A minibinder against a bacteriocin immunity protein

The target was a bacteriocin immunity protein from Lacticaseibacillus camelliae, or possibly one domain of it. Proteins of this kind protect bacteria from their own antimicrobial peptides.

Target sequence: MMSKDKAPNLLQQVDQLLADDATPAKEVAILQSAKADLTKHVYEPRVAADLQRQLSPLAARGQLSSAGVHFLSWLAASYHGWGQRGMGMTEL

The site comprised a helix carrying Gln52, Ser56, Pro57, Ala59, Ala60 and Arg61, a loop from Gly62 to Ser65, and a following helix carrying Val69 and Leu72. It extended to Trp82, Met89 and Thr90 near the end of the target chain.

Starting binder, 90 residues: PSPRELERRFRHQMPVLNWFLPKIRRFERARLSRRDRRREAEILYELAYYFREYFRRLLELMKKMPPAGEIRRVIRILERILRRLRRIIQ

Backbone model:
Amino acid sequence: MMSKDKAPNLLQQVDQLLADDATPAKEVAILQSAKADLTKHVYEPRVAADLQRQLSPLAARGQLSSAGVHFLSWLAASYHGWGQRGMGMTEL
Amino acid sequence: PSPRELERRFRHQMPVLNWFLPKIRRFERARLSRRDRRREAEILYELAYYFREYFRRLLELMKKMPPAGEIRRVIRILERILRRLRRIIQ
């Protein structure tokens, strides 16, 4: 789905990271899984919650790239519903 | 590692912590079933544990550098979070 000015679409963000040669292999694997889900039209907030769940252990260990950290922050700012389950905590 | 590299590691990890701490606050306010609350607490506990270990290792290298006081404060916050989550998991 084409994004408006408030947020670029999730697939575009994922593709940008996958095109970056500096993206570490563990992040590539997670991003490729998310891209596959998005291509199958999985509900985007669910994909965003899954991304946060998968990236956050790397982040906590200090193993997430700087681009990955910015992406994690962007995900949290763009998607905050509990309807996704897992790490997707509700904002009231 | 050089002082510049240590400061870089500190600056790199602080945004991740700023992503994490609001998740704790939201978790504490959430209306979850007992089972879902326990599952979420286990996930958050693992993250808080790794954050604490990261900052503990960083503190050992930076104990005489200006950020040391902030790192100690972060570790104390994470220790409180770990205790609260452990009570939920038990």

On the binder's first helix, His12 and Gln13 hydrogen-bonded to the target backbone, and Trp19 and Lys23 to target Gln52. Its second helix laid Leu47, Tyr50, Phe51 and Tyr54 along the target from Ser56 to Gly62. All structures and outcomes here were computed, and none was tested experimentally. Each variant was made from, and compared with, the current lead, meaning the best design up to that point.

The first variant combined Val16→Arg, Arg29→Glu and Ala30→Pro, and ranked far lower than the starting design. Binder Val16 had rested against target Ala59 and Val69, while the other two residues had no stable contact. The variant could not be placed reliably on the target. A long, charged arginine may have fitted poorly on that small nonpolar patch, and proline may have distorted the turn after the first helix, but their effects were not separated.

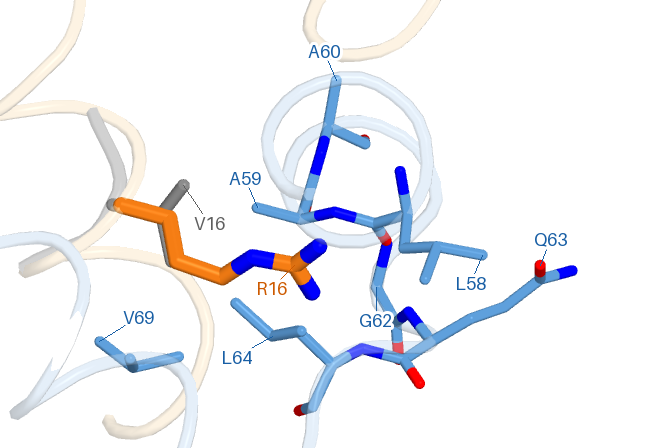
Val16→Arg superimposed on the earlier pose near target Ala59 and Val69, with the old side chain gray, the new one orange and target residues blue. In every panel, a dashed line is a polar contact in that particular model; the text goes by what most predictions agree on, which may be fewer bonds.

Phe27→Val lowered predicted affinity sharply. Phe27, late in the binder's first helix, had made no persistent contact with the target, and no dependable pose emerged afterwards, so the contacts did not explain the loss. Valine branches close to the backbone and is a poor helix former, which offered one possible reason.

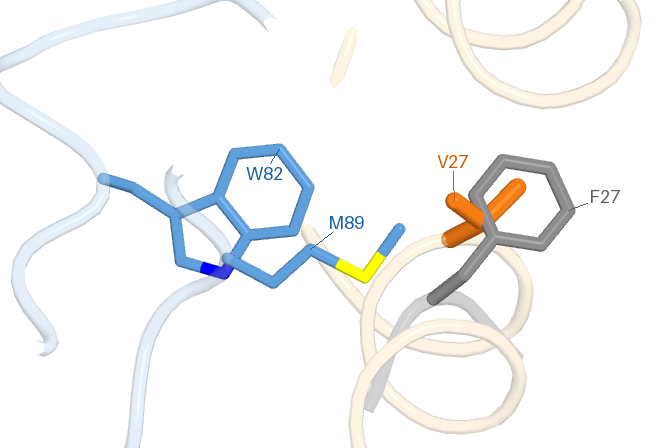
Phe27→Val overlaid on the earlier pose, with target Trp82 and Met89.

With Leu32→Glu and Glu46→Asn, the design also ranked far lower. Binder Leu32 lay in the loop between the first two helices without a steady partner, and Glu46 on the second helix only grazed target Arg61. The variant's binding mode was uncertain. Removing a negative charge near that arginine could have hurt, as could putting a charge in place of the loop's leucine.

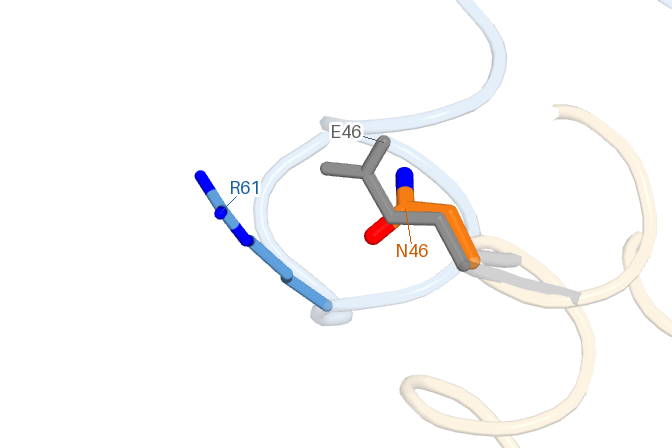
Glu46→Asn superimposed on the earlier pose beside target Arg61.

Arg29→Tyr together with Leu47→Ile gave a much lower predicted affinity. Binder Arg29 had no regular contact, but Leu47 on the second helix had sat against target Ser56 and Pro57. The new contacts could not be assigned with confidence. Isoleucine is as large as leucine but branches differently, so shape may have mattered here, although the tyrosine could also have been responsible.

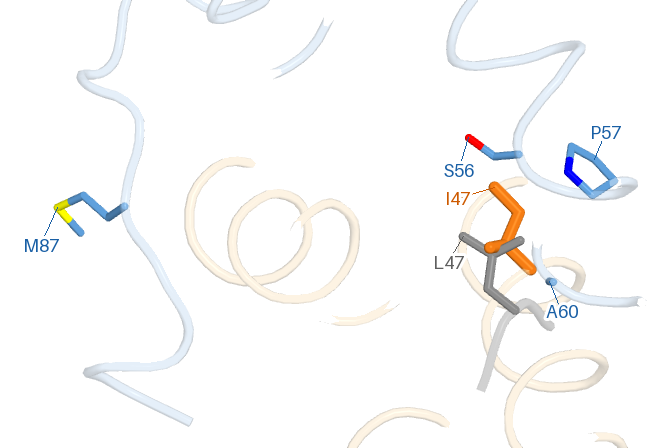
Leu47→Ile with target Ser56, Pro57 and Ala60.

The variant carrying Arg26→Glu and Arg29→Gln ranked higher and became the current lead. Binder Arg26 had leaned on target Met89, whereas neither new side chain held a steady contact in this model. Direct contacts therefore did not account for the gain. The end of the first helix was rich in arginine and lysine, and the pair may have eased repulsion within the binder.

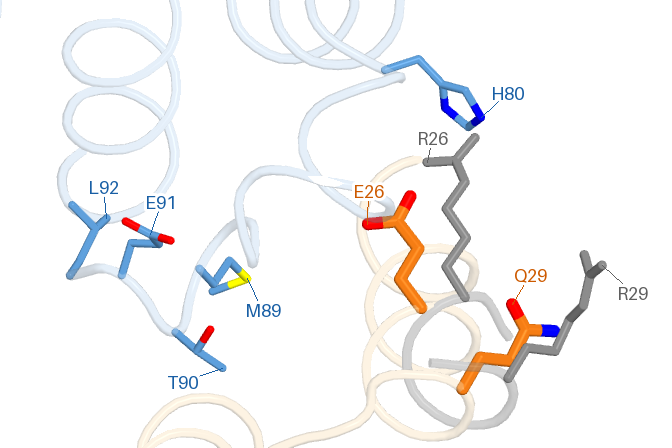
Arg26→Glu and Arg29→Gln with target His80, Met89 and Thr90.

Tyr50→Asp raised predicted affinity and was carried forward. On the binder's second helix, the tyrosine had lain against target Ala60 and Arg61 and hydrogen-bonded to the latter. Aspartate kept both neighbors and formed a salt bridge with Arg61. As this was the only substitution, the likely lesson was that a negative carboxylate suited the arginine's positive guanidinium group better than a neutral aromatic side chain did.

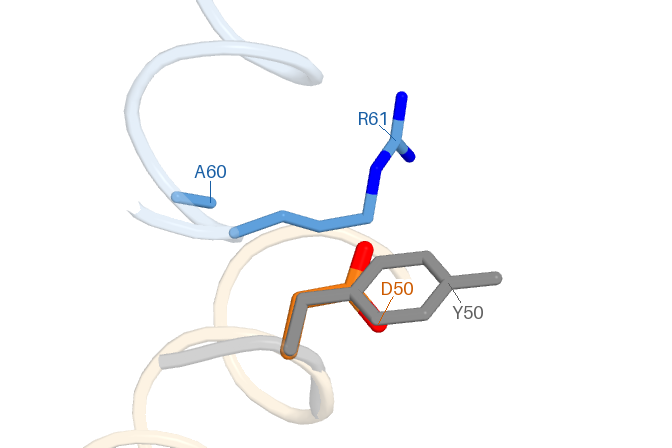
Tyr50→Asp beside target Ala60 and Arg61.

Pro15→Arg, Val16→Ala and Lys64→His together ranked higher, and all three entered the current lead. Binder Pro15 had brushed target Val69 and Ser73, and arginine similarly brushed Val69 and His70. Ala16 retained the contact with target Val69 but gave up Ala59, while binder position 64, in a loop, had no stable contact in either form. Since packing did not grow, a better first helix was a plausible explanation: proline lacks the amide hydrogen needed for helical hydrogen bonding, and alanine favors helices more than valine does. No single substitution could be credited.

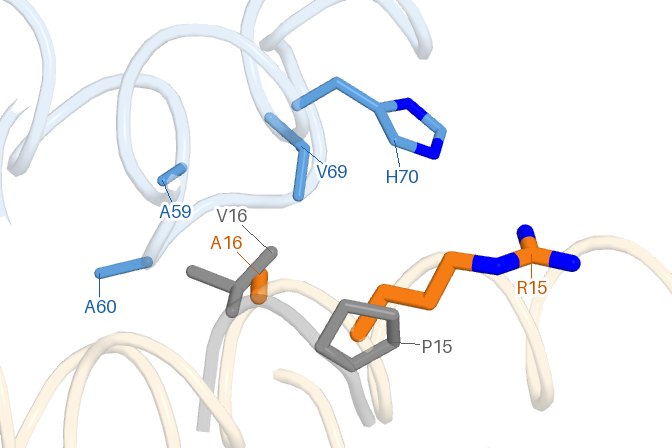
Val16→Ala and Pro15→Arg with target Ala59, Val69 and His70.

His12→Arg with Arg15→Gly left predicted affinity about the same, and the pair was not kept. Binder His12 had hydrogen-bonded to the backbone of target Leu64, whereas arginine rested on Ser66. Gly15 only skimmed target Val69, and binder Ala16 picked up a contact with Ala59. Gains and losses may have cancelled, and the result suggested that the Arg15 side chain was not essential.

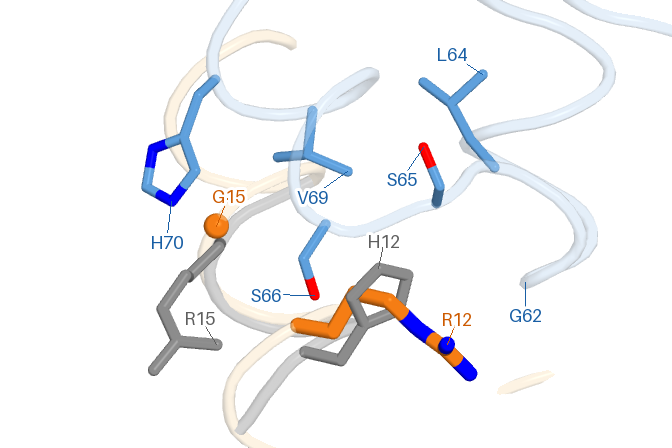
His12→Arg and Arg15→Gly with target Leu64, Ser66, Val69 and His70.

Phe51→Tyr ranked level with the current lead, which stayed as it was. This residue of the binder's second helix had covered target Ala60. Tyrosine reached Ala59 as well, and binder His12 gained a hydrogen bond to target Ser66. The ring common to both residues probably did the useful work, and the additional contacts brought no evident benefit.

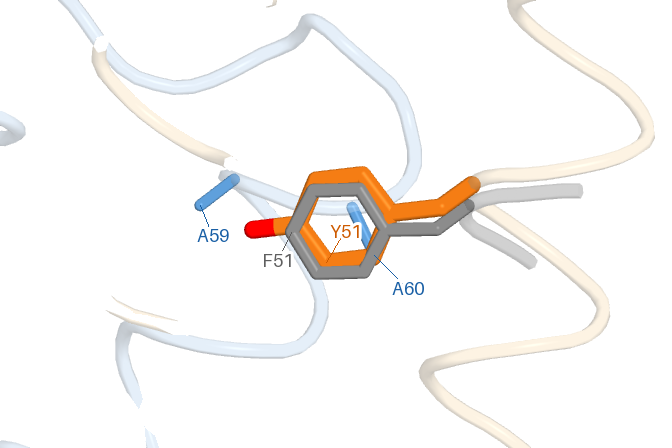
Phe51→Tyr beside target Ala59 and Ala60.

Glu26→Phe and Asp36→Thr made no appreciable difference to the ranking and were set aside. In the current lead, binder Glu26 had come to lie against target Trp82. Phenylalanine did not take over that contact and only grazed target Gln84. Early in the binder's second helix, Asp36 had lightly touched target Thr90, and threonine had no lasting partner. Both positions appeared peripheral.

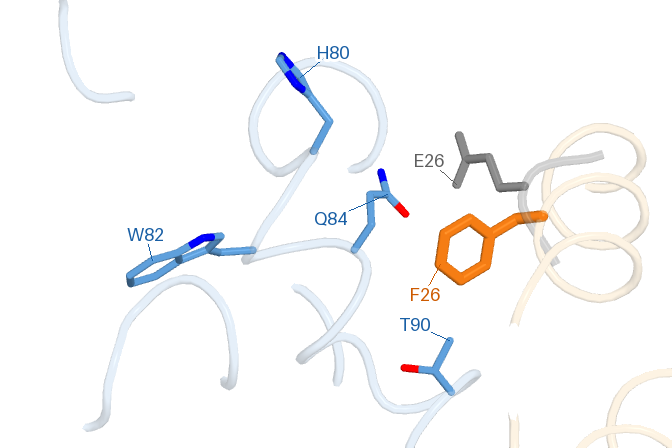
Glu26→Phe with target His80, Trp82 and Gln84.

Predicted affinity was also essentially unchanged by Glu26→Arg, a return to the starting residue that was not adopted. Packing against target Trp82 gave way to glancing contacts with Trp82 and Leu92. Binder Trp19 and Lys23 lost their hydrogen bonds to target Gln52, while His12 gained one to target Ser66. That a charge reversal was tolerated cautioned against attributing the earlier gain to Glu26 alone.

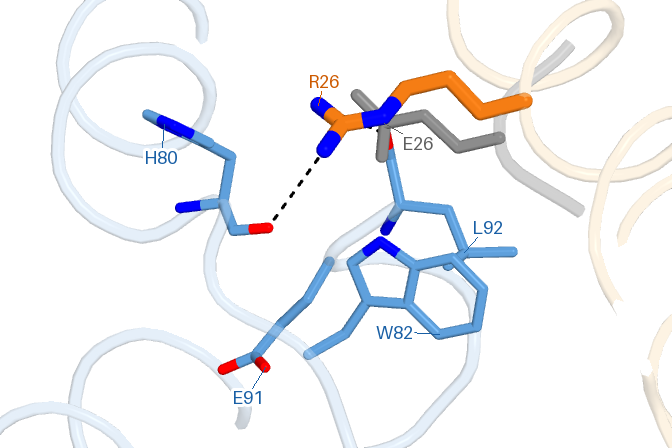
Glu26→Arg with target Trp82, Glu91 and Leu92.

Glu26→Asp ranked about equally, so glutamate remained. Aspartate kept the charge but was one methylene group shorter, and it no longer held contact with target Trp82. That contact seemed to be worth little.

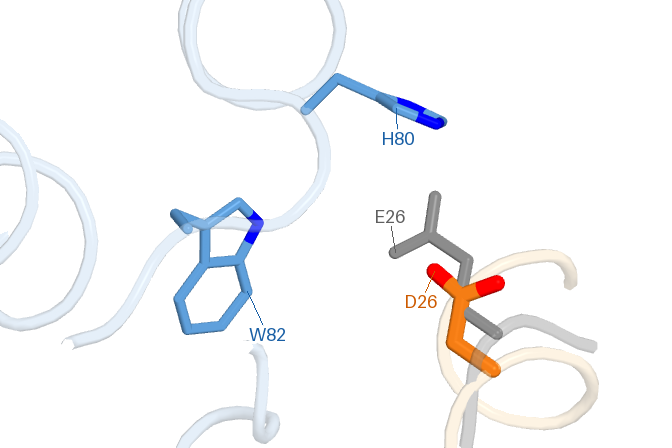
Glu26→Asp with target His80 and Trp82.

For Gln13→Gly with Ala16→Leu, predicted affinity was far lower. Binder Gln13 had hydrogen-bonded to the backbone of target Ala59 and Ala60, and Ala16 had sat against Val69. The variant had no trustworthy pose. Glycine has no side chain to make those bonds and tends to loosen helices, while leucine may have been too bulky for a space that had accepted alanine and valine. Either or both could have caused the fall.

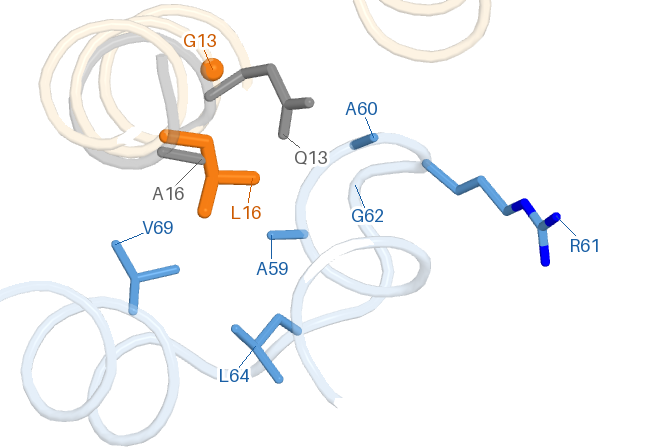
Gln13→Gly and Ala16→Leu overlaid on the earlier pose, with target Ala59, Ala60 and Val69.

Asp50→Lys ranked far below the current lead. The binder's lysine still lay against target Ala60 and Arg61, but the salt bridge was replaced by two positive charges close together. The three residues tried here formed a consistent series, with negative aspartate ahead of neutral tyrosine and far ahead of positive lysine. Charge complementarity with Arg61 was the simplest inference.

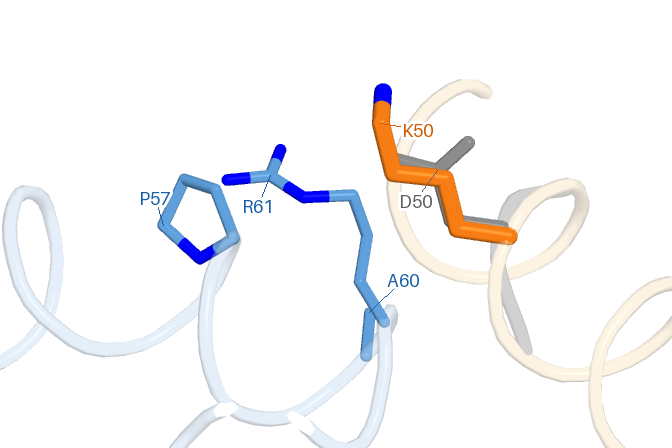
Asp50→Lys with target Pro57, Ala60 and Arg61.

Phe51→Lys brought a large drop in predicted affinity. The binder's ring had covered target Ala60, and with lysine no reliable complex was obtained. An alanine methyl group offers nothing to compensate a charge buried against it. Given that tyrosine had been tolerated, this position probably needed an aromatic or similarly nonpolar surface.

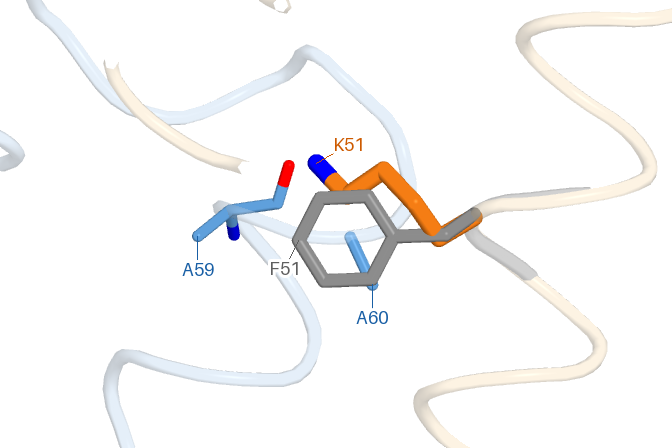
Phe51→Lys superimposed on the earlier pose beside target Ala59 and Ala60.

Arg39→Ser did not shift the ranking appreciably and was not retained. Arg39, on the binder's second helix, had made only marginal contact with target Thr90, and serine made none consistently. Binder Phe51 gained packing against target Ala59, while Glu40 lost its packing against target Met89. The arginine seemed dispensable.

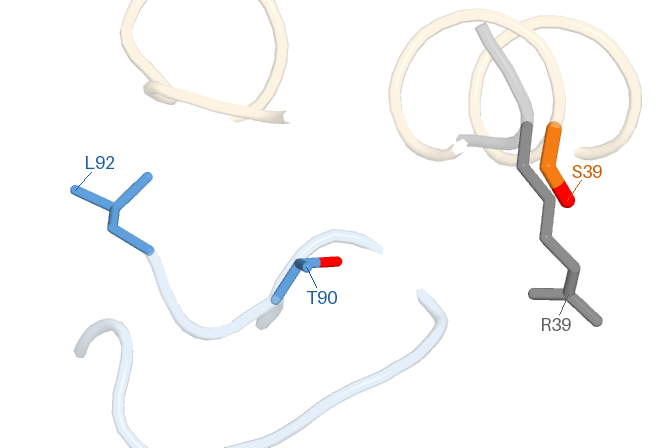
Arg39→Ser with target Thr90 and Leu92.

Phe27→Asn gave about the same predicted affinity, leaving the current lead in place. A faint contact with target Trp82 disappeared and the pose shifted. Binder Trp19 and Lys23 now met Trp82, and Glu40 traded its packing on target Met89 for a salt bridge with Arg85. Asparagine is also a poor helix former, so neither helix preference nor loss of the ring fully explained the earlier result with valine. The intervening substitutions may have made the binder more tolerant.

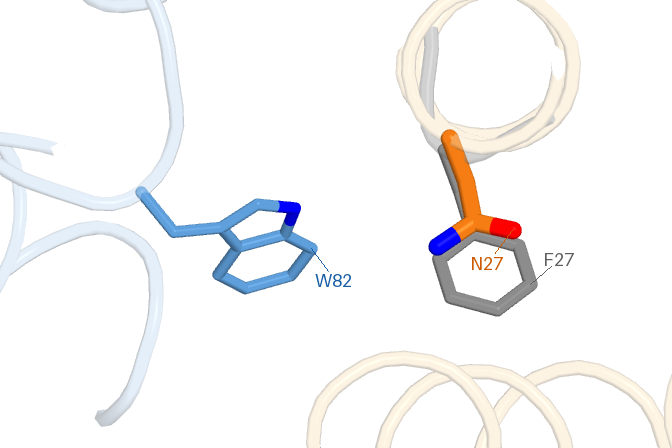
Phe27→Asn beside target Trp82.

The best design overall carried Pro15→Arg, Val16→Ala, Arg26→Glu, Arg29→Gln, Tyr50→Asp and Lys64→His. It ranked far higher than the starting design, and its interface was predicted with confidence.

Final binder: PSPRELERRFRHQMRALNWFLPKIREFEQARLSRRDRRREAEILYELAYDFREYFRRLLELMKHMPPAGEIRRVIRILERILRRLRRIIQ

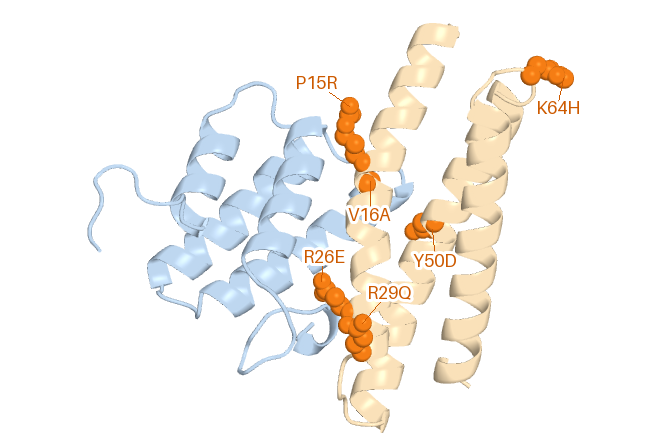
The whole final complex, with the target pale blue, the binder pale orange and the side chains that differ from the start as orange spheres.

For this target, the predictions favored a binder centered on target Ala59, Ala60 and Arg61. The clearest preferences were an acidic residue at binder position 50 to pair with Arg61 and an aromatic ring at position 51 to cover Ala60. Evidence from combined substitutions also supported glutamine at 13 for backbone hydrogen bonds, a small nonpolar residue at 16 against target Val69, leucine at 47 against target Ser56 and Pro57, and a residue other than proline at 15. Binder Trp19, Lys23, Glu40 and Tyr54 also contributed contacts but were never varied, while positions 26, 36 and 39 tolerated change.

The predictions disfavored lysine at 50 or 51 and, less certainly, bulky residues at 16 or glycine at 13. They also suggested care around binder positions 27 to 32, near target Trp82, where several variants that ranked far lower had altered residues with no steady contact in the starting model.